The target is a bacterial L,D-TPase catalytic domain-containing protein.

Target sequence: MKSIRLLTVFLISSSFLMTSCSYRNGGQDYAANGYSSQPRNYAERLPQTIASKSKLIVVDPTVHAWGAYSDGQLVKAGPATAGGNWCPDINRSCRTPSGQYRIQSLGSADCKSSIYPKPNGGAPMPYCMFFNGGRALHGSYEVVEANVSHGCVRMEVSDAEWVRHNFAQIGTRVVVKPY

Starting minibinder sequence: MSEEEEFLEILVKAATTEDKDERRELFTKLYKMFPKLAKKIKGSSGNPYAFYKEILKKNPKRSKKVKNPKYWSYV

Structure prediction before any mutation:
């Protein structure tokens, strides 16, 4: 009943000094996502440089972004959806484990889940890039600013395609930040 | 308008738009604004994808506008 009102009301961020106005000076366009007012430009949600020179994919579930780093520089970023605190269909947490990983295997545009949707699997996971057991980065048409996956990291399909073919190799580092 | 009807309107827009930024915002809205509706299908399958299909099946005229299944990925 009032769940709509509750979520909608907290999203009004453009007009008041809840210090959110001070967070968004300049001509930036911001999506209201219910936790913090993040810039629409996903690169702005991530560090522009890092100390490591090796290729790295960072997933930051708290800002719903992924970023690819080469030679310590952010070279591409986009939206990301990580695993949820609770998955109703399995009646348990399905959070993406935070930590440091490496790409274990790479899939094609035709990659599919063997598990989801239960019981038969078959959910598309285009350009899947496995990094932790059955957990992968992959393309999706349902990337959202909420962590609601079964443990995989959803990316826009074009982003997953780019990472799969232009950036990722077996052994490429993946960091999932704490959340 | 009922909560279910409002959910359906947003769902149809999310499933038919060609603008990926708009689609992301609308699906985000569905997840944030309608947690009670997501819980309604918990007993049937517990799968949000199945929940979307059930809503659309109950509304055949509106489901004609939805060019699923590629928009419905649940992993």
């Amino acid at each position: 009943m009032k769940s709509i009102r509750l979520l909608t009301v907290f999203l009004i961020s453009s007009s008041f000094l809840m210090t959110s106005c001070s967070y968004r000076n300049g001509g930036q366009d911001y999506a209201a996502n219910g936790y913090s007012s993040q810039p629409r430009n996903y690169a702005e949600r991530l560090p522009q440089t890092i100390a490591s020179k090796s290729k790295l994919i960072v997933v930051d579930p708290t800002v719903h972004a992924w970023g690819a780093y080469s030679d310590g520089q952010l070279v591409k970023a986009g939206p990301a959806t990580a695993g949820g605190n609770w998955c109703p269909d399995i009646n348990r947490s399905c959070r993406t484990p935070s930590g440091q990983y490496r790409i274990q295997s790479l899939g094609s545009a035709d990659c599919k889940s063997s598990i989801y949707p239960k019981p038969n699997g078959g959910a598309p996971m285009p350009y899947c890039m496995f990094f932790n057991g059955g957990r992968a980065l992959h393309g999706s048409y349902e990337v959202v600013e909420a962590n609601v996956s079964h443990g995989c990291v959803r990316m826009e399909v074009s982003d997953a395609e780019w990472v799969r073919h232009n950036f990722a190799q077996i052994g490429t580092r993946v960091v999932v930040k704490p959340y | 308008m009922s909560e279910e009807e409002e959910f359906l309107e947003i769902l149809v827009k999310a499933a038919t738009t060609e603008d990926k930024d708009e689609r992301r915002e609308l699906f985000t809205k569905l997840y944030k604004m309608f947690p009670k509706l997501a819980k309604k299908i918990k007993g049937s399958s517990g799968n949000p994808y199945a929940f979307y299909k059930e809503i659309l099946k109950k509304n055949p005229k509106r489901s004609k506008k939805v060019k699923n299944p590629k928009y419905w990925s649940y992993v």

All structures and outcomes here are computed predictions, and none comes from an experiment.

Round 1. What happens when the starting binder takes two changes, R to V at position 23 and S to V at position 73?

Prediction: The modelled interaction gets much weaker. In the starting design, R23 on helix 2 hydrogen bonds to the backbone of target Y141, and loop residue S73 hydrogen bonds to target S140. Valine side chains can make neither bond, which may be why the variant cannot be placed reliably. The two effects cannot be separated here. The starting design remains the parent, the best design so far and the basis for the next change.

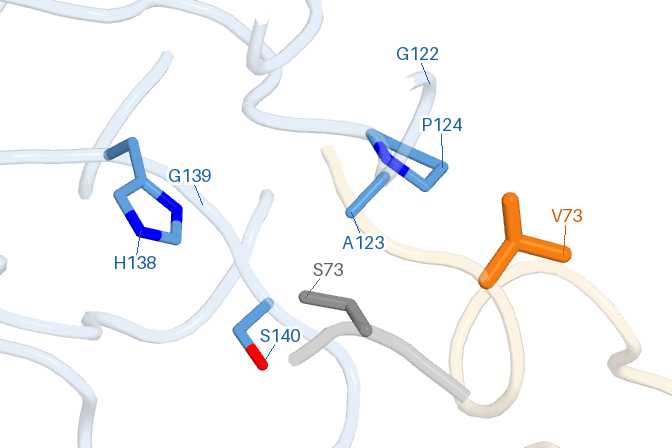
S to V at position 73, overlaid on the parent's pose, with the old side chain gray, the new one orange and target residues, including H138, G139 and S140, blue. In every panel, a dashed line is a polar contact in that particular model; the discussion ignores those that don't recur across predictions.

Round 2. How does R to L at position 23 fare on its own?

Prediction: This variant is expected to be a far weaker binder, and the parent stays. The bond to the backbone of target Y141 has no replacement, and no dependable binding arrangement emerges. Leucine offers bulk without a side-chain donor or a charge, suggesting that arginine's polar tip matters here.

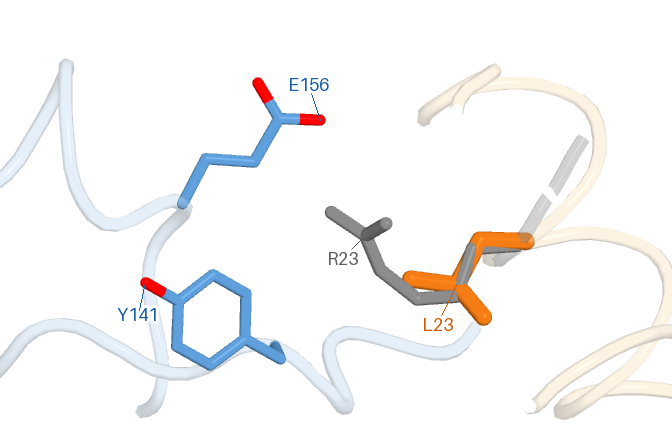
R to L at position 23, beside target Y141 and E156.

Round 3. What does reversing a charge on helix 2, E to K at position 25, do?

Prediction: The change is predicted to be harmless, though it offers no advantage and is not kept. Binder E25 forms a salt bridge with target R40, whereas lysine puts a positive charge near that arginine. Since trading attraction for repulsion matters so little, this pairing probably contributes little.

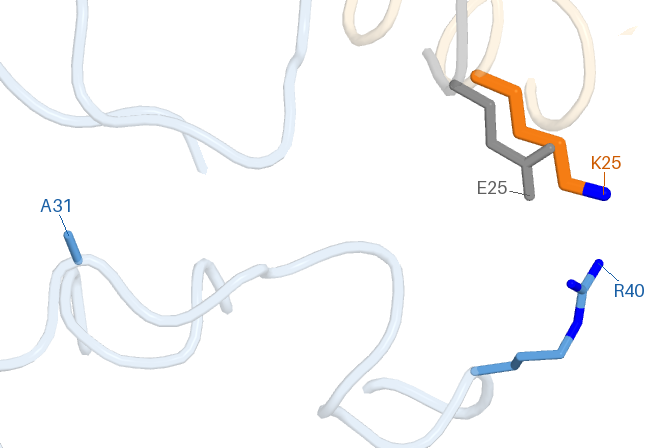
E to K at position 25, with target A31 and R40.

Round 4. What if the charge is removed instead, with E to Q at position 25?

Prediction: Predicted affinity is about the same, so the parent is retained. The salt bridge to target R40 dwindles to a glancing contact. The binder also shifts, so that its S73 makes a backbone hydrogen bond to target E142 and its Y74 rests against target Y116 and P117. These added contacts bring no net benefit.

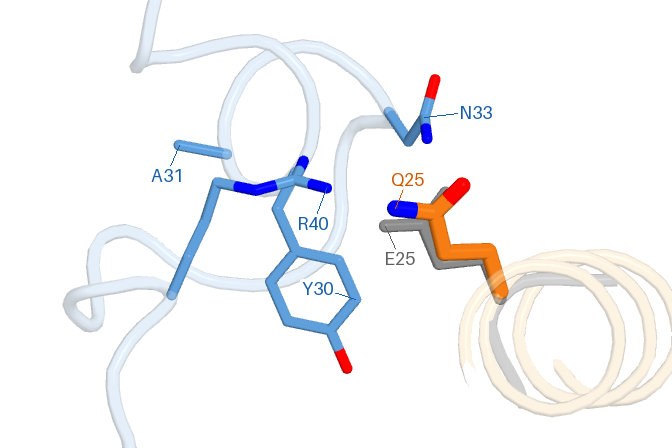
E to Q at position 25, near target Y30, A31, N33 and R40.

Round 5. How does the binder respond to K to P at position 20?

Prediction: The change is predicted to be helpful, and this variant becomes the parent. Binder K20, on helix 2, lies against target E156, which proline only grazes. The binder repositions, its S73 gaining a backbone hydrogen bond to target E142 and contact with target R154, while its Y74 meets target Y116. Proline's restricted backbone may help orient the helix, but similar loop contacts bring no gain in round 4, so the cause is uncertain.

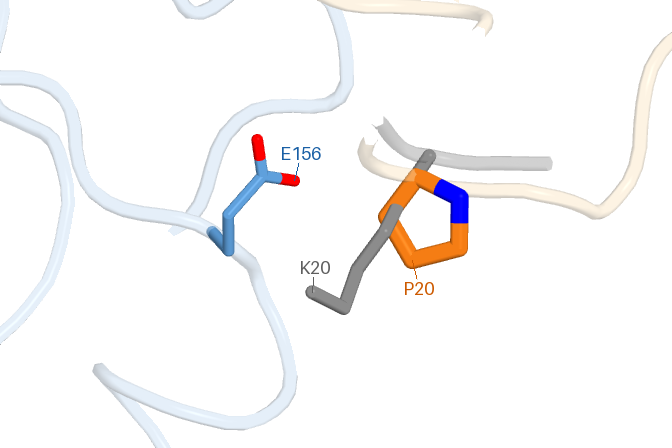
K to P at position 20, next to target E156.

Round 6. With P20 in the binder, what is the effect of E to K at position 25?

Prediction: The modelled interaction is essentially unchanged, and lysine is not adopted. In this parent, E25 has no lasting contact with the target. Lysine again sits near the like charge of target R40, and the pose moves. The result reinforces the impression that a negative charge is dispensable here.

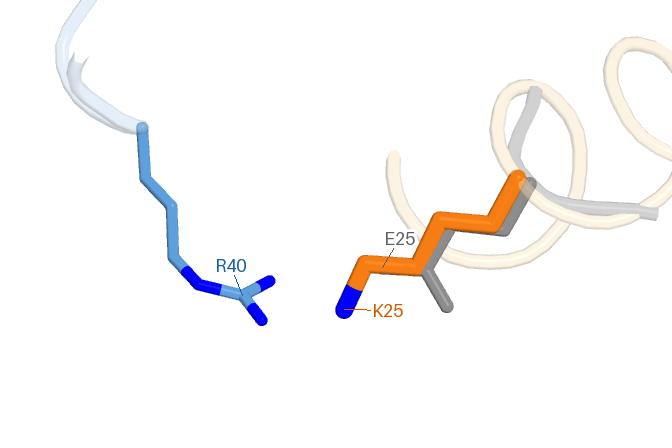
E to K at position 25, shown with target R40.

Round 7. What follows from combining R to L at position 23 with R to G at position 24?

Prediction: The pair is strongly disfavored by the calculation and is dropped. In the parent, R23 engages target Y141. Binder R24 hydrogen bonds to target Y42, lies against target Y42, P79 and V143, and forms a salt bridge with target E156. Without these arginines, the model finds no convincing placement. Glycine may also loosen the helix, but L23 is very damaging alone in round 2, so glycine's share is unknown.

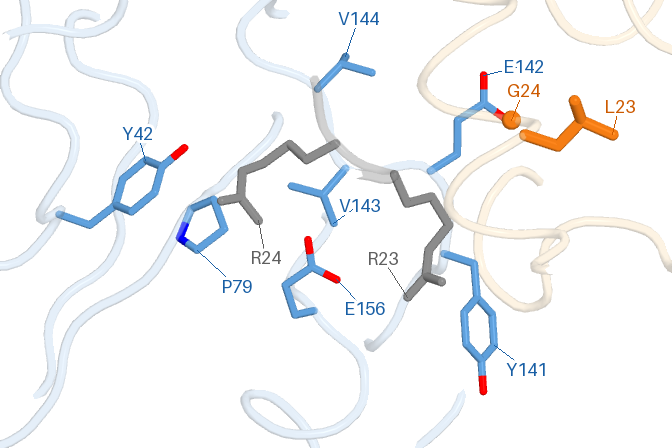
R to L at position 23 and R to G at position 24, overlaid on the parent's pose, with target Y42, P79, Y141, V143 and E156.

Round 8. How do R to M at position 24 and Y to R at position 31 work out together?

Prediction: Predicted affinity is far lower, and the parent stands. The variant's position on the target is uncertain. Methionine could mimic the greasy stem of binder R24, but not its hydrogen bond to target Y42 or salt bridge with target E156. Further along helix 2, binder Y31 gives up an aromatic ring that touches target V148. Either loss, or both, could be responsible.

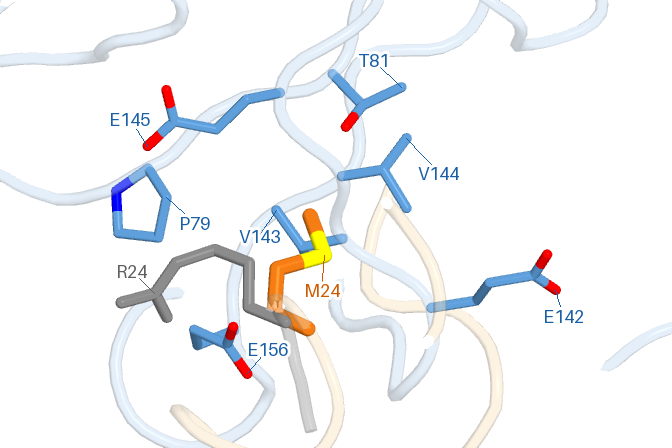
R to M at position 24, superimposed on the parent's pose, among target P79, V143, E145 and E156.

Round 9. What comes of T to I at position 28 together with V to W at position 75?

Prediction: The combination is predicted to be very harmful and is discarded. Binder T28, on helix 2, sits against target E145 and hydrogen bonds to its backbone. Binder V75, at the chain's end, touches target M125 and makes a backbone hydrogen bond to target R154. Isoleucine lacks the hydroxyl and tryptophan may be too large, but with no trustworthy pose for the variant, both explanations are tentative.

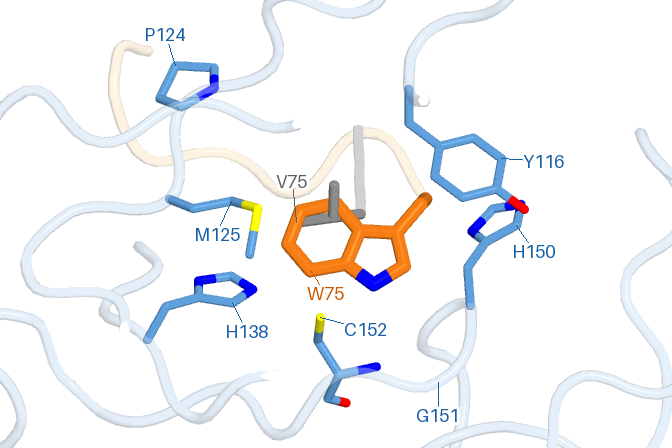
V to W at position 75, surrounded by target Y116, M125, H138 and C152.

Round 10. Suppose the changes are T to R at position 28 and S to K at position 73: what then?

Prediction: The variant is expected to be a much weaker binder, so neither change is kept. Binder T28 bonds to the backbone of target E145, and binder S73 bonds to target E142 and R154, while the variant has no well-defined fit. Long, charged side chains may not suit sites held by small hydroxyl-bearing ones, even with acidic target residues nearby, although neither change is tested alone.

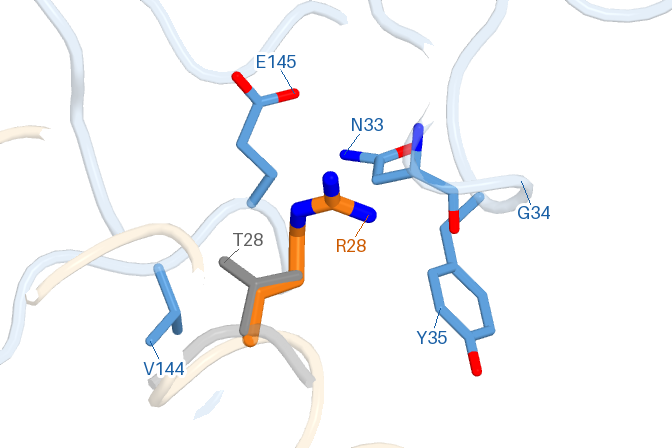
T to R at position 28, laid over the parent's pose, near target Y35, V144 and E145.

Round 11. What does Y to K at position 52, on helix 3, do?

Prediction: The modelled interaction gets stronger, and K52 joins P20 in the parent. The tyrosine only brushes target E142, whereas lysine forms a salt bridge with it. A flexible, positive side chain seems a better partner for this carboxylate. The pose also adjusts: binder P48 meets target P88, and binder Y49 contacts target D89 and hydrogen bonds to the backbone of target V148.

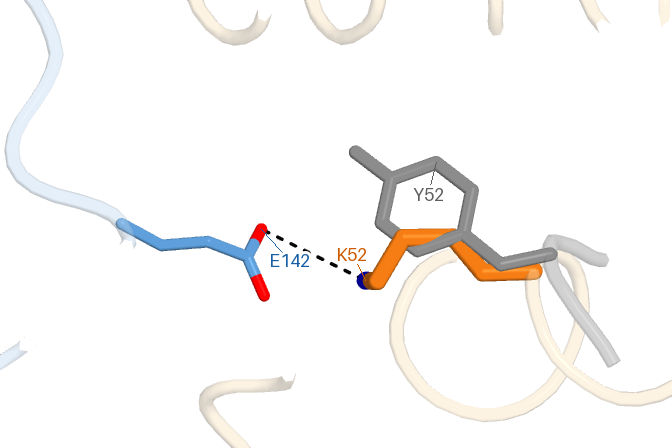
Y to K at position 52, with target E142.

Round 12. How does R to I at position 24 compare with this parent?

Prediction: Predicted affinity is much lower, and arginine stays. Isoleucine keeps contact with target P79 but loses the hydrogen bond to target Y42, the packing on target Y42 and V143, and the salt bridge with target E156. The binder shifts, and its P48 and Y49 lose their packing against target P88 and D89. This single change suggests that hydrophobic contact cannot replace arginine's reach and charged tip.

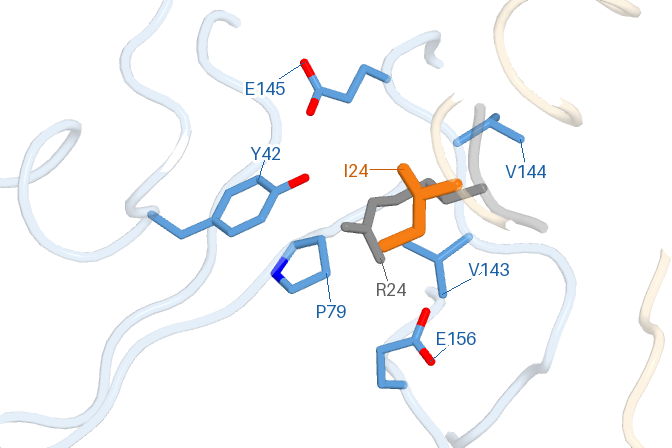
R to I at position 24, among target Y42, P79, V143 and E156.

Round 13. What is the result of P to F at position 48, in a binder loop?

Prediction: The calculation shows no real preference, so proline remains. Its contact with target P88 gives way to a faint one between phenylalanine and target E142. Binder N47 and Y74 gain hydrogen bonds to target D89, and binder S73 to target S140, while binder Y49 loses its hold on target D89 and V148. The gains and losses plausibly cancel.

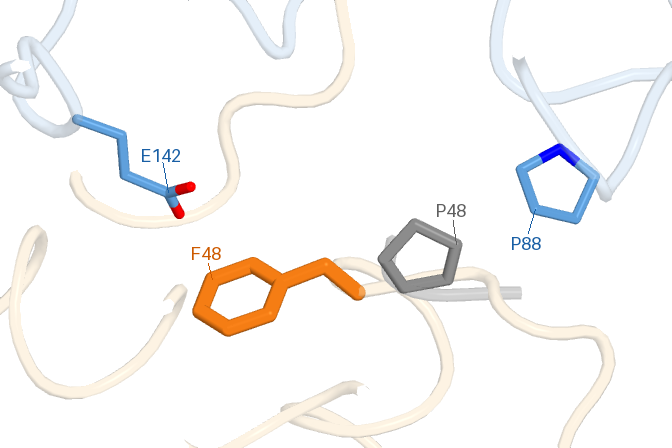
P to F at position 48, alongside target P88 and E142.

Round 14. What happens with E to D at position 25 plus N to I at position 47?

Prediction: The modelled interaction gets far weaker, and the pair is set aside. Binder D25 preserves the salt bridge that E25 makes with target R40 in this parent and adds contact with target Y35. Binder N47 rests on target D89, but isoleucine merely skims target E142, and in the shifted pose its loop neighbors lose their packing on target P88 and D89. The tolerance of position 25 in earlier rounds points toward I47 as the cause, though aspartate is not tested separately.

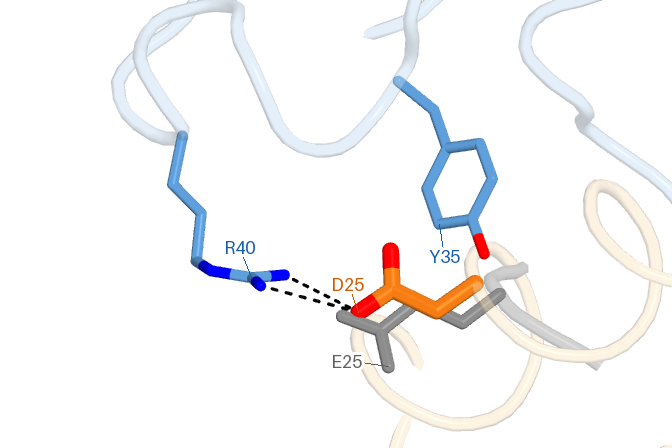
E to D at position 25, beside target Y35 and R40.

Round 15. Where does K to A at position 52 leave the design?

Prediction: The change is predicted to be harmful, and lysine is retained. Alanine makes no stable target contact, so the salt bridge with target E142 disappears. So do the contacts that binder P48 and Y49 gain in round 11. This reversal suggests that lysine both pairs with the acid and helps seat the nearby loop.

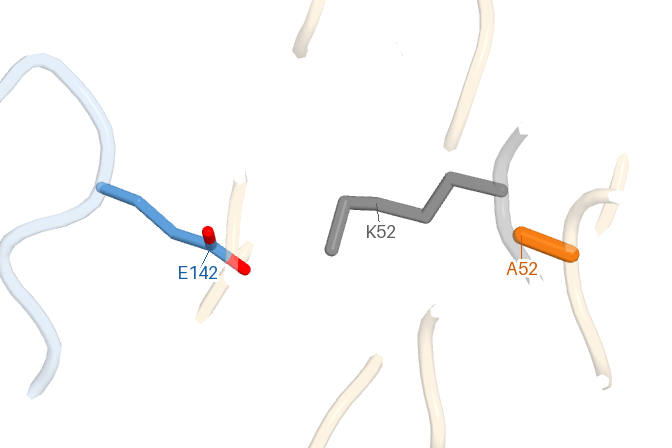
K to A at position 52, shown with target E142.

Round 16. What do K to R at position 32 and W to F at position 72 do together?

Prediction: The pair is favored by the calculation, and both changes enter the parent. On helix 2, binder K32 leans on target Y35, while arginine only grazes target E145. At loop position 72, either aromatic residue makes marginal contact with target E142. Binder Y74 also loses contact with target A123. These contacts do not explain the gain, and neither change can be credited alone.

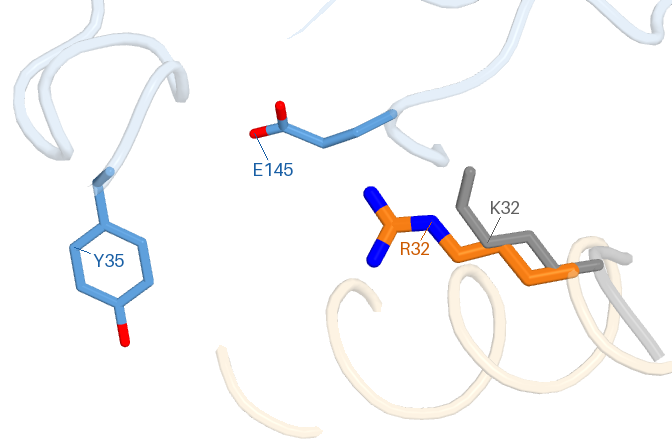
K to R at position 32, near target Y35 and E145.

Round 17. How does Y to D at position 71 affect the binder?

Prediction: It is expected to be a weaker binder, so tyrosine stays. Binder Y71, in the terminal loop, lies against target Y141, whereas aspartate finds no consistent partner. Binder Y31 also loses its packing on target E142. New contacts from binder R32 to target Y35 and from binder Y74 to target Y116 do not compensate. A small, charged group is probably a poor substitute for contact between aromatic rings.

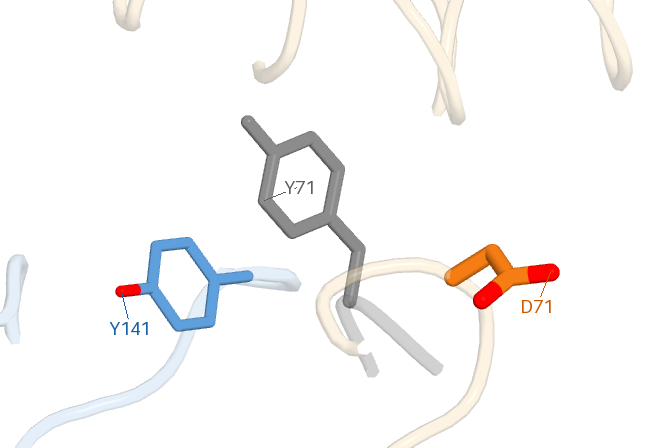
Y to D at position 71, next to target Y141.

Round 18. What is the effect of R to E at position 23?

Prediction: The change is heavily disfavored by the calculation, and the parent is kept. Here binder R23 rests against target Y141, hydrogen bonds to its backbone and forms a salt bridge with target E156. Glutamate retains only a slight touch on that tyrosine. It cannot donate the hydrogen bond, and its negative charge is likely unwelcome near target E156.

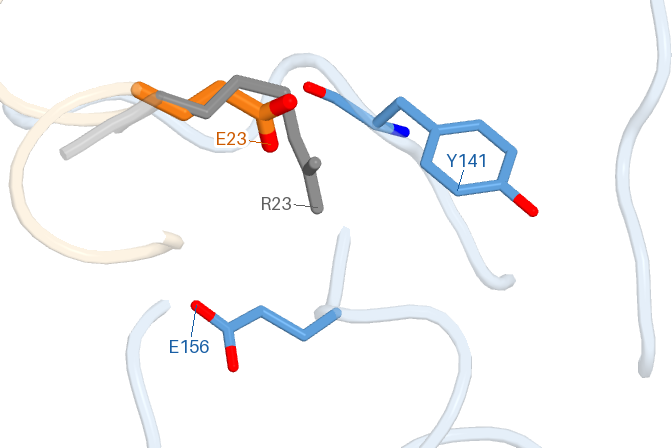
R to E at position 23, with target Y141 and E156.

The best design overall is the one from round 16, whose predicted affinity is far higher than that of the start and whose interface is modelled with confidence. It carries K to P at position 20, K to R at position 32, Y to K at position 52 and W to F at position 72.

Final sequence: MSEEEEFLEILVKAATTEDPDERRELFTKLYRMFPKLAKKIKGSSGNPYAFKKEILKKNPKRSKKVKNPKYFSYV

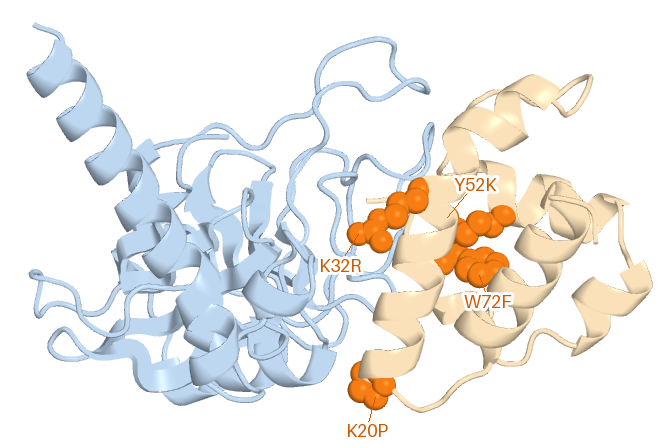
The whole final complex, with the target pale blue, the binder pale orange and side chains that differ from the start as orange spheres.

Against this target, the predictions favor arginines at binder positions 23 and 24, which pair with target E156 and hydrogen bond to the target's Y141 backbone and Y42, respectively. They also favor lysine at position 52 opposite target E142, an aromatic ring at position 71 against target Y141, and proline at position 20. Binder R32 and F72 are supported only as a pair. Less direct evidence, from combined changes, favors keeping small hydroxyl-bearing residues at positions 28 and 73, tyrosine at 31, asparagine at 47 and a compact hydrophobic residue at 75.

Binder position 25 accepts lysine or glutamine, and position 48 accepts phenylalanine, without predicted benefit. What the predictions most clearly disfavor is a hydrophobic replacement for R23 or R24, an acid at position 23 or 71, or trimming the binder's K52 to alanine.